The target was a colicin immunity protein from Pseudomonadota, or possibly one domain of it. The site was a set of strands and adjoining loops, met by a small helical binder. All structures and outcomes here were computed, and none was tested experimentally.

Target sequence: MKFDLQRRYESADDFFALEGSIVMKLSAGAAIEICERAAEQGLVVSRVEGGIWHFPGFEARLDCIWDGADPPVDSTAANQNNLAAADFIRAESNVHDVFVVTAPHMTGW

Starting binder: SVIDELNEIYSNIDNADEETLFIFTEELYAIYINGVAKKSKKAAKLIAEAHGIRGKDIEKLKEILKELVDELIRVIQ

Co-folded model of the target and the binder:
């Protein structure tokens, strides 16, 4: 495991460095920055799930789910998609304080 | 393999203590979010139920996790 499942990460750089797209738990601020930078990293945000942080884990919430585009997509479509994901997280951040961002490569591999 | 991991978790649920069940829940979440989440509303519902009941009802959590393993296998295979 490249990262700690019992930790809520505060840094977008950790997400990109540790390949956090699988299950890294993120603060709202980190998740927003990730979505805004994802297309330049070659990624498309395919799903966001949010919830409530209860150290050392979280409560996933059915009312905080966002589905995005699936690869393959071009970089323009990926960027538009990823900014919509950031807007979703921004809107949800008043109620939900942990997010999981799934962001495969936009080419599908 | 993911199926082997799922079968291993399933075989250990009944004898697991609460700390182990917390770990199983997070391991199943990782499998769920990586390829199943968009394909199964049932899996999403079971995940939310597991997260909501952890620490409150150990026998109900065991039931939910078994159903979740079955659903994950169904979607993945």
């Amino acid at each position: 495991m490249k990262f700690d499942l019992q930790r809520r990460y505060e840094s977008a750089d950790d997400f990109f460095a540790l390949e956090g797209s699988i299950v890294m738990k993120l603060s709202a601020g980190a998740a927003i920055e990730i979505c805004e930078r994802a297309a330049e990293q070659g990624l498309v945000v395919s799903r966001v799930e949010g919830g409530i942080w209860h150290f050392p884990g979280f409560e996933a919430r059915l009312d905080c789910i966002w589905d995005g585009a699936d690869p393959p997509v071009d970089s323009t479509a990926a960027n538009q998609n990823n900014l919509a994901a950031a807007d979703f997280i921004r809107a949800e951040s008043n109620v939900h304080d942990v997010f999981v961002v799934t962001a495969p490569h936009m080419t599908g591999w | 393999s993911v199926i082997d991991e799922l079968n291993e978790i399933y075989s250990n649920i009944d004898n697991a203590d609460e700390e182990t069940l917390f770990i199983f829940t997070e391991e199943l979440y990782a499998i769920y979010i990586n390829g199943v989440a968009k394909k199964s509303k049932k899996a999403a519902k079971l995940i939310a139920e597991a997260h909501g009941i952890r620490g409150k009802d150990i026998e109900k959590l065991k039931e939910i996790l078994k159903e979740l393993v079955d659903e994950l296998i169904r979607v993945i295979q």

The target's strands presented Arg47, Glu49, Phe58, Ala60 and Val100, and its loops added Val23, Lys25, Pro56, Leu62 and Asp70. The starting binder was the first incumbent, the running best on which each mutant was built and against which it was judged. Changes always refer to the binder.

## Mutant 1: E26D/I33D/H51N

In the binder's second helix, Glu26 formed a salt bridge with target Lys25, and Ile33 packed on target Val23 and Glu49. His51, in the third helix, lay against target Phe58, Glu59 and Ala60, hydrogen-bonding to Ala60's backbone. The mutant underperformed badly in silico, with no reliable pose. Asp33 may have put negative charge beside Glu49.

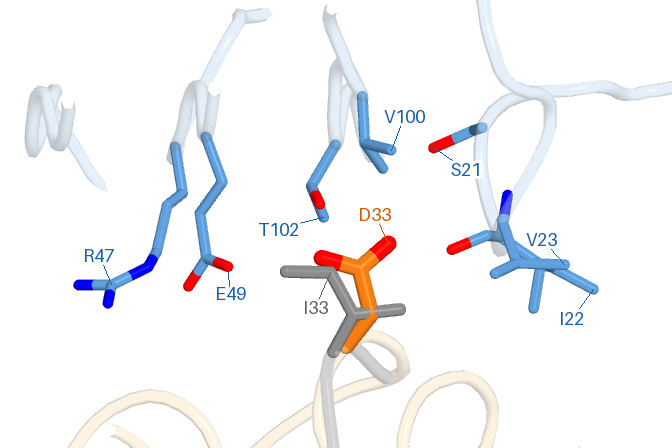
I33D overlaid on the incumbent's pose near target Val23 and Glu49, with the old side chain gray, the new orange and target residues blue. Each close-up shows one of several predicted models, with close polar atoms joined by dashes; some don't hold up in repeat predictions, and the text doesn't count them.

## Mutant 2: E26D/Y29L/A37M

Besides Glu26, this altered second-helix Tyr29, which packed on target Val23, Phe58 and Val100 and hydrogen-bonded to Glu49, and loop residue Ala37, which touched target Arg47. Predicted affinity was far lower, and the placement uncertain. Leucine lacks tyrosine's ring and hydroxyl, while aspartate has less reach than glutamate; either could have mattered.

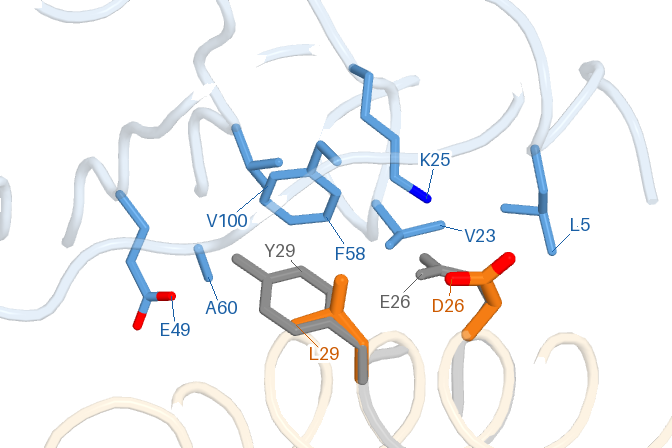
Y29L/E26D overlaid on the incumbent's pose near target Lys25, Glu49 and Phe58.

## Mutant 3: Y29H/A30D/K38N

Tyr29's neighbour Ala30 rested on target Val23. Loop residue Lys38 packed on target Arg47 and Asp67, hydrogen-bonded to the Ser46 and Gly68 backbones, and paired with Asp70. The changes brought a large predicted loss and no dependable pose. Short, neutral asparagine probably could not sustain lysine's network.

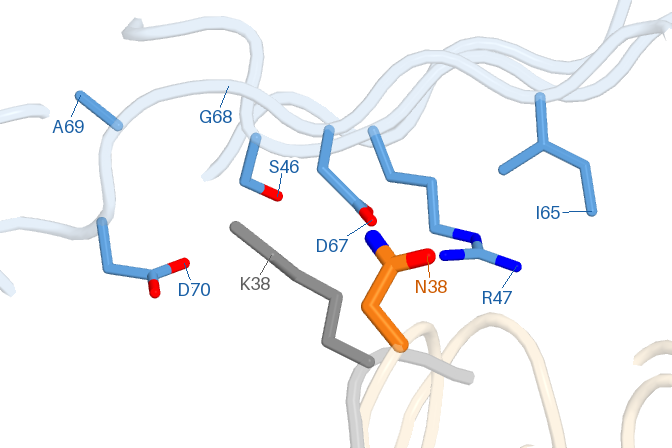
K38N overlaid on the incumbent's pose near target Ser46, Gly68 and Asp70.

## Mutant 4: A30L/I33V/K45Q

Ala30 and Ile33 both contacted target Val23, while third-helix Lys45 only grazed target Leu62. The combination was predicted to impair binding severely, leaving the pose unresolved. Adding bulk at 30 while trimming 33 may have spoiled the fit around Val23.

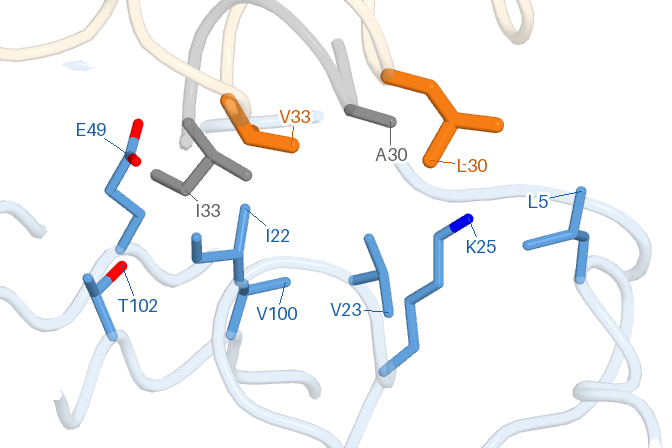
I33V/A30L near target Val23 and Glu49.

## Mutant 5: K45F/A48T/H51F

These changes ran along the third helix, where Lys45 brushed target Leu62, Ala48 packed on it, and His51 covered target Phe58 through Ala60. The mutant outperformed the incumbent in silico and replaced it.

Phe45 still only brushed Leu62, and Thr48 kept the packing there. Phe51 lay on Phe58 and Ala60, without histidine's hydrogen bond or Glu59 contact, and binder Arg54 gained packing on target Pro56. A more hydrophobic ring plausibly suited this patch, although no change was tested alone.

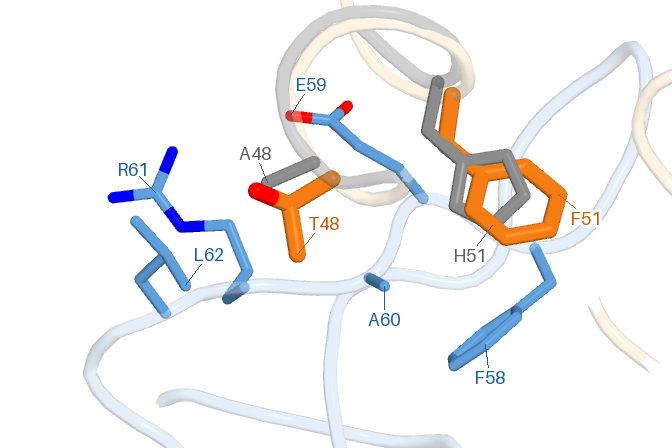
H51F/A48T near target Phe58, Ala60 and Leu62.

## Mutant 6: N34D/R54E

Both binder positions were in loops. Asn34 now lightly touched target Ser21, while Arg54 packed on target Pro56 and hydrogen-bonded to Phe58's backbone. Predicted affinity was lower.

Neither new residue held a steady contact. Binder Phe22 also lost target Pro56, although Ile33 picked up target Ile22 and Thr102. Glutamate cannot donate arginine's hydrogen bond, which may have loosened this edge.

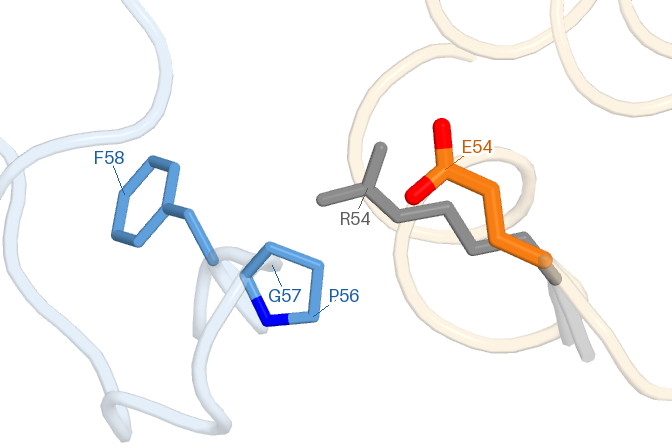
R54E near target Pro56, Gly57 and Phe58.

## Mutant 7: Y29F/T48L

Binder Tyr29 hydrogen-bonded to target Glu49 amid hydrophobic packing, and Thr48 sat on target Leu62. The result was a large predicted loss, without a trustworthy pose. Phenylalanine keeps the ring but removes the hydroxyl, suggesting that the hydrogen bond mattered, though the bulkier Leu48 could also have been responsible.

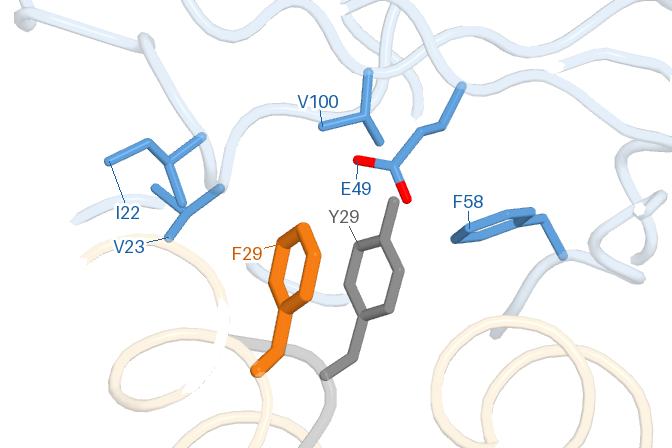
Y29F near target Glu49, Phe58 and Val100.

## Mutant 8: A30S/F51Y

Each change added a hydroxyl, to Ala30 on target Val23 and to Phe51 on target Phe58 and Ala60. The pair was predicted to improve binding and was carried into the new incumbent.

Ser30 only skimmed Val23, while Tyr51 kept the ring's packing and regained target Glu59. Tyrosine may have suited a surface mixing hydrophobic and polar groups, but serine's share could not be separated.

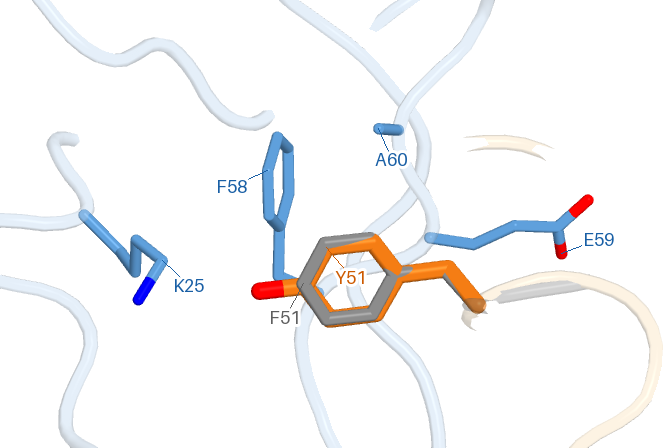
F51Y near target Phe58, Glu59 and Ala60.

## Mutant 9: S30E/T48V

Binder Ser30 had marginal contact with target Val23, and Thr48 packed on target Leu62. This mutant underperformed in silico.

Glu30 packed on Val23, and Val48 spread across target Ala60, Arg61 and Leu62, so the contacts did not explain the loss. Placing a charge against hydrophobic valine might have carried a cost.

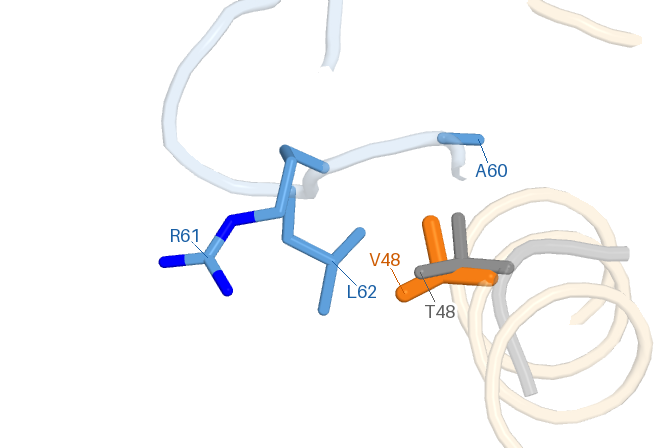
T48V near target Ala60, Arg61 and Leu62.

## Mutant 10: E18Y/E19K/Y29W

Early in the second helix, Glu18 had no lasting target contact and Glu19 grazed target Lys2. Tyr29 lay among target Val23, Lys25, Glu49, Phe58 and Val100. Predicted affinity was much lower, and no clear pose emerged. Tryptophan may not have reproduced tyrosine's fit and hydrogen bond, and Lys19 could have repelled Lys2.

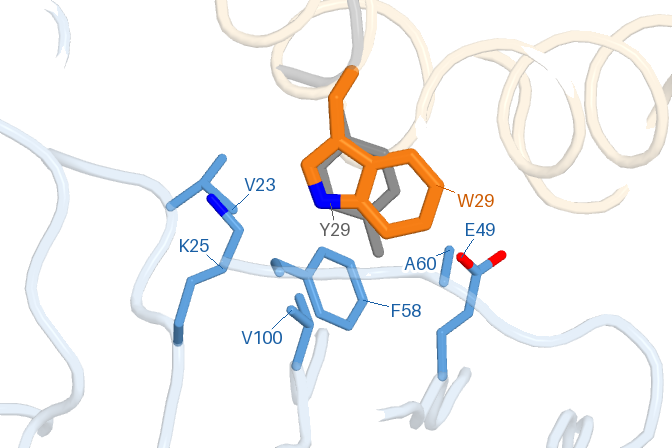
Y29W overlaid on the incumbent's pose near target Val23, Glu49 and Phe58.

## Mutant 11: F22Y/I23V

In the second helix, Phe22 packed on target Phe3 and Pro56, and Ile23 on target Lys2 and Phe3. Predicted binding was essentially unchanged, and the incumbent stayed.

Tyr22 kept only Pro56, and Val23 of the binder just reached target Leu5. Binder Thr48 gained target Arg61, while Tyr29 lost its packing on target Glu49. The Phe3 contacts therefore seemed dispensable in this combination.

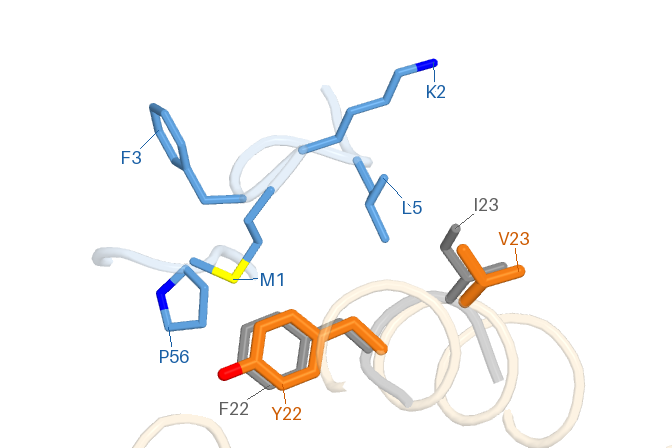
F22Y/I23V near target Phe3, Leu5 and Pro56.

## Mutant 12: I33F/R54F

Phenylalanine replaced both Ile33, on target Val23 and Glu49, and Arg54, on target Pro56 and Phe58's backbone. A large predicted loss followed, with no credible placement. A ring may have fitted poorly at 33, and at 54 it offered no hydrogen-bond donor.

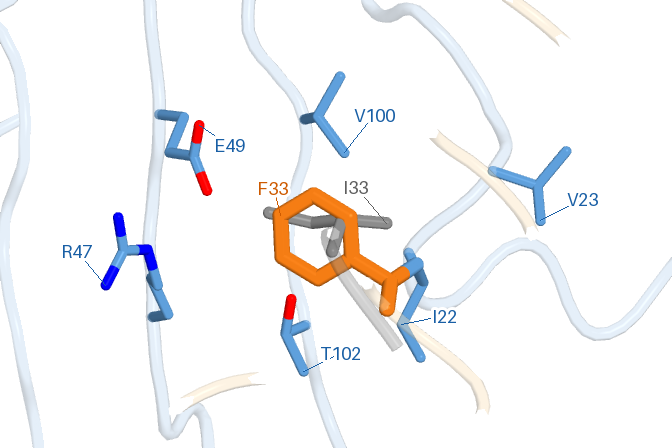
I33F near target Val23, Glu49 and Thr102.

## Mutant 13: E26K/R54A

Binder Glu26 paired with target Lys25, and Arg54 reached the target's Pro56 and Phe58. The changes were predicted to impair binding sharply, and the pose became uncertain. Lys26 would have faced a like charge, while alanine was probably too short to replace arginine.

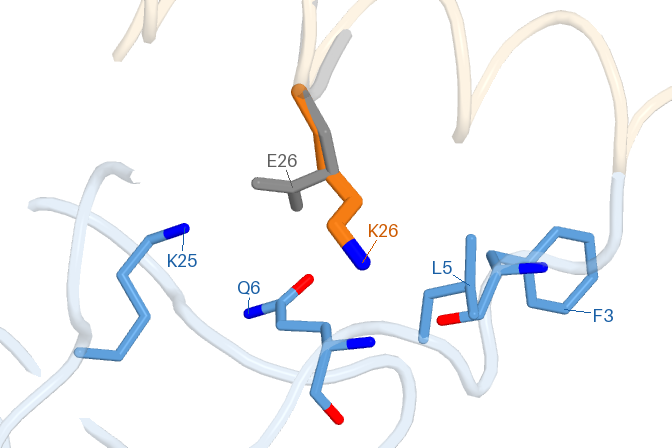
E26K overlaid on the incumbent's pose near target Gln6 and Lys25.

## Mutant 14: S30E/I33A/R54Y

Binder Ser30 skimmed target Val23, Ile33 packed on it, and Arg54 bonded to target Phe58's backbone. The mutant underperformed by a wide margin in silico and lacked a settled pose. Glu30 had appeared in a milder loss, so reduced packing at 33 or the replacement of arginine may have deepened this one.

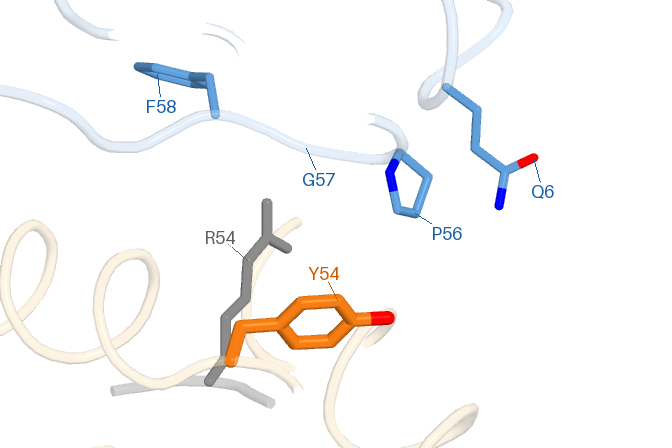
R54Y near target Pro56 and Phe58.

## Mutant 15: E19M/I23M/A37Y

Binder Glu19 brushed target Lys2, Ile23 lay on Lys2 and Phe3, and Ala37 sat against target Arg47. Predicted affinity fell steeply, with no reliable pose to inspect. Tyrosine may have crowded Arg47, though the methionines could have contributed.

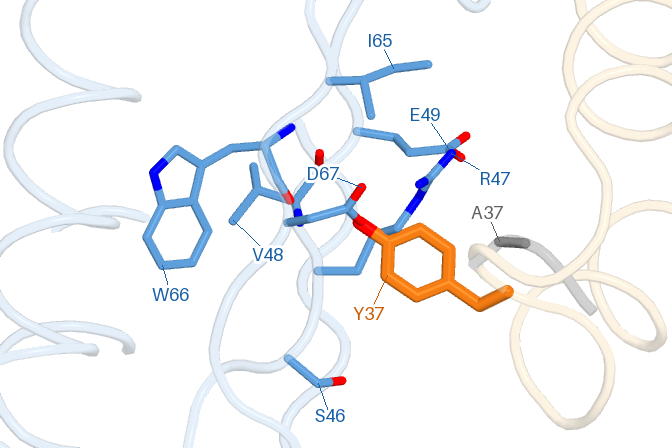
A37Y overlaid on the incumbent's pose near target Arg47 and Asp67.

## Mutant 16: E26L/Y32R

Glu26 bridged to target Lys25, while second-helix Tyr32 hydrogen-bonded to target Arg47 and Glu49 and packed on the latter. The predicted loss was large, and the pose undefined. Leucine cannot form a salt bridge, and arginine, though complementary to Glu49, may have repelled Arg47.

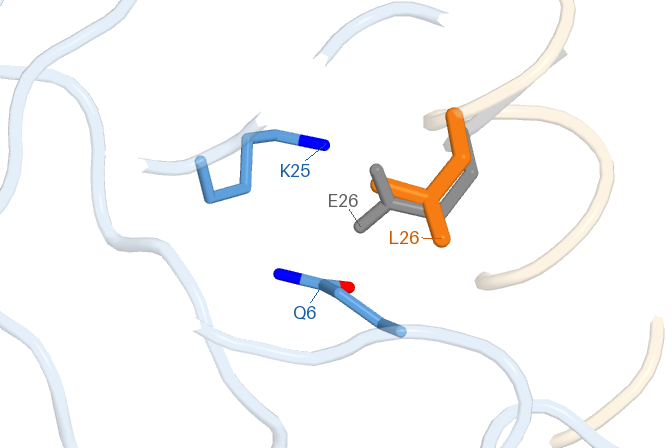
E26L overlaid on the incumbent's pose near target Gln6 and Lys25.

## Mutant 17: E18I/F22L

Binder Glu18 made no consistent contact, whereas Phe22 packed on target Phe3 and Pro56. The pair was predicted to impair binding.

Neither new residue engaged the target steadily. Binder Tyr51 also lost target Glu59, and Arg54 lost Pro56. Since tyrosine at 22 had kept Pro56 and been tolerated, an aromatic ring probably helped seat this edge.

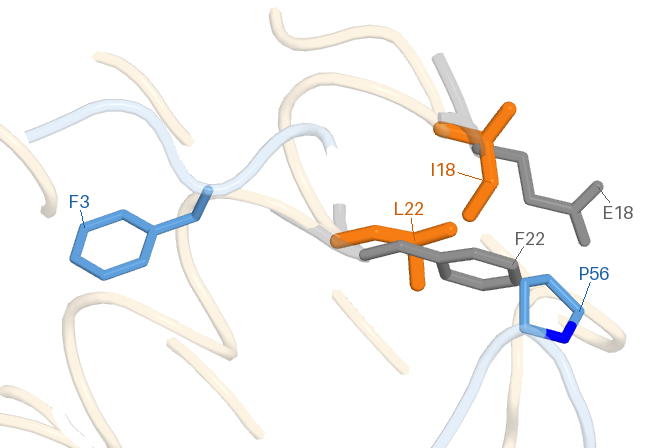
F22L/E18I near target Phe3 and Pro56.

## Mutant 18: F22L/K38A/Y51M

Binder Phe22 lay on target Phe3 and Pro56, Lys38 paired with target Asp70 and bonded to nearby backbone, and Tyr51 covered target Phe58 through Ala60. Predicted affinity was far lower, without a convincing pose. The drop exceeded the earlier one involving Leu22, suggesting a further cost from losing the lysine or the ring at 51.

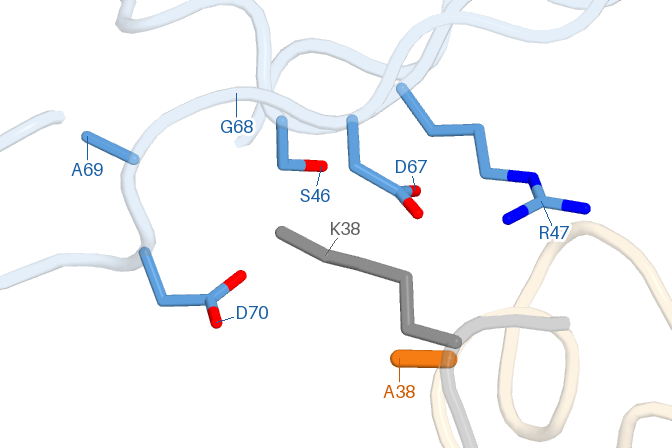
K38A overlaid on the incumbent's pose near target Ser46, Gly68 and Asp70.

## Mutant 19: E26D/Y32N/A37G

Each change shortened a side chain: Glu26 facing target Lys25, Tyr32 spanning target Arg47 and Glu49, and Ala37 touching Arg47. The mutant underperformed heavily in silico and could not be placed with confidence. Aspartate and asparagine may have fallen short of their partners, and glycine could have loosened the loop.

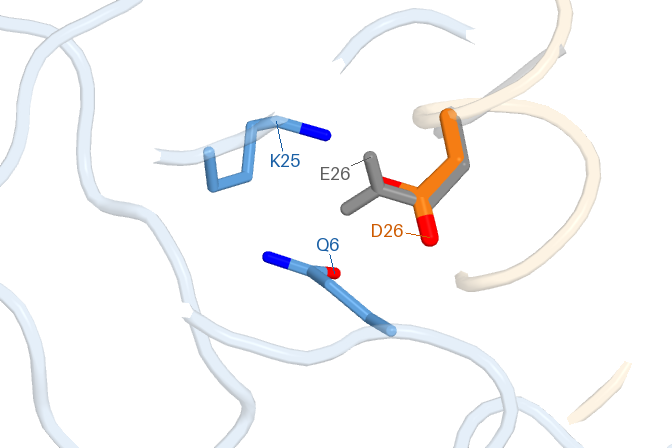
E26D overlaid on the incumbent's pose near target Gln6 and Lys25.

## What the target wants from a binder

The best design was mutant 8, carrying A30S/K45F/A48T/H51Y relative to the start. Its predicted affinity was far higher than the starting binder's, and its interface was modelled with confidence.

Final binder: SVIDELNEIYSNIDNADEETLFIFTEELYSIYINGVAKKSKKAAFLITEAYGIRGKDIEKLKEILKELVDELIRVIQ

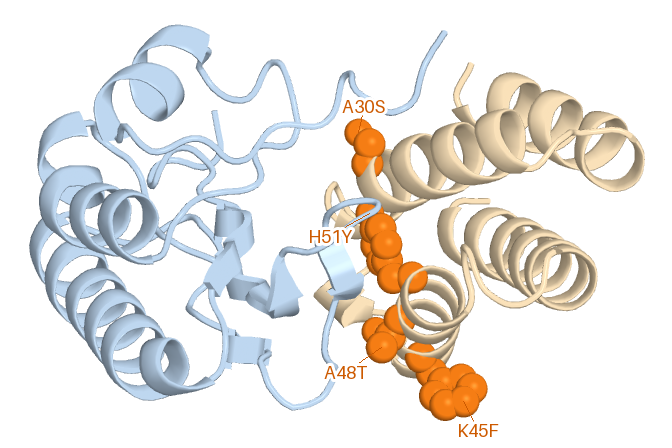
The whole final complex, with the target pale blue, the binder pale orange and side chains differing from the start as orange spheres.

The predictions favored a core of binder Tyr29 and Ile33 over target Val23, with Tyr29 and Tyr32 hydrogen-bonding to target Glu49. Around it they favored long charged side chains: Glu26 for target Lys25, Lys38 for target Asp70 and nearby backbone, and Arg54 for the backbone of target Phe58. Aromatic rings suited position 22, beside target Pro56, and position 51, over target Phe58 and Ala60, where the best design had tyrosine. Small residues were preferred at 30, 37 and 48, while Phe45 contributed little direct contact.

The predictions argued against shortening or reversing those charges, replacing the core tyrosines, resizing Ile33, or putting acids against target Val23. Because every mutant combined changes, these preferences remained inferences about individual positions.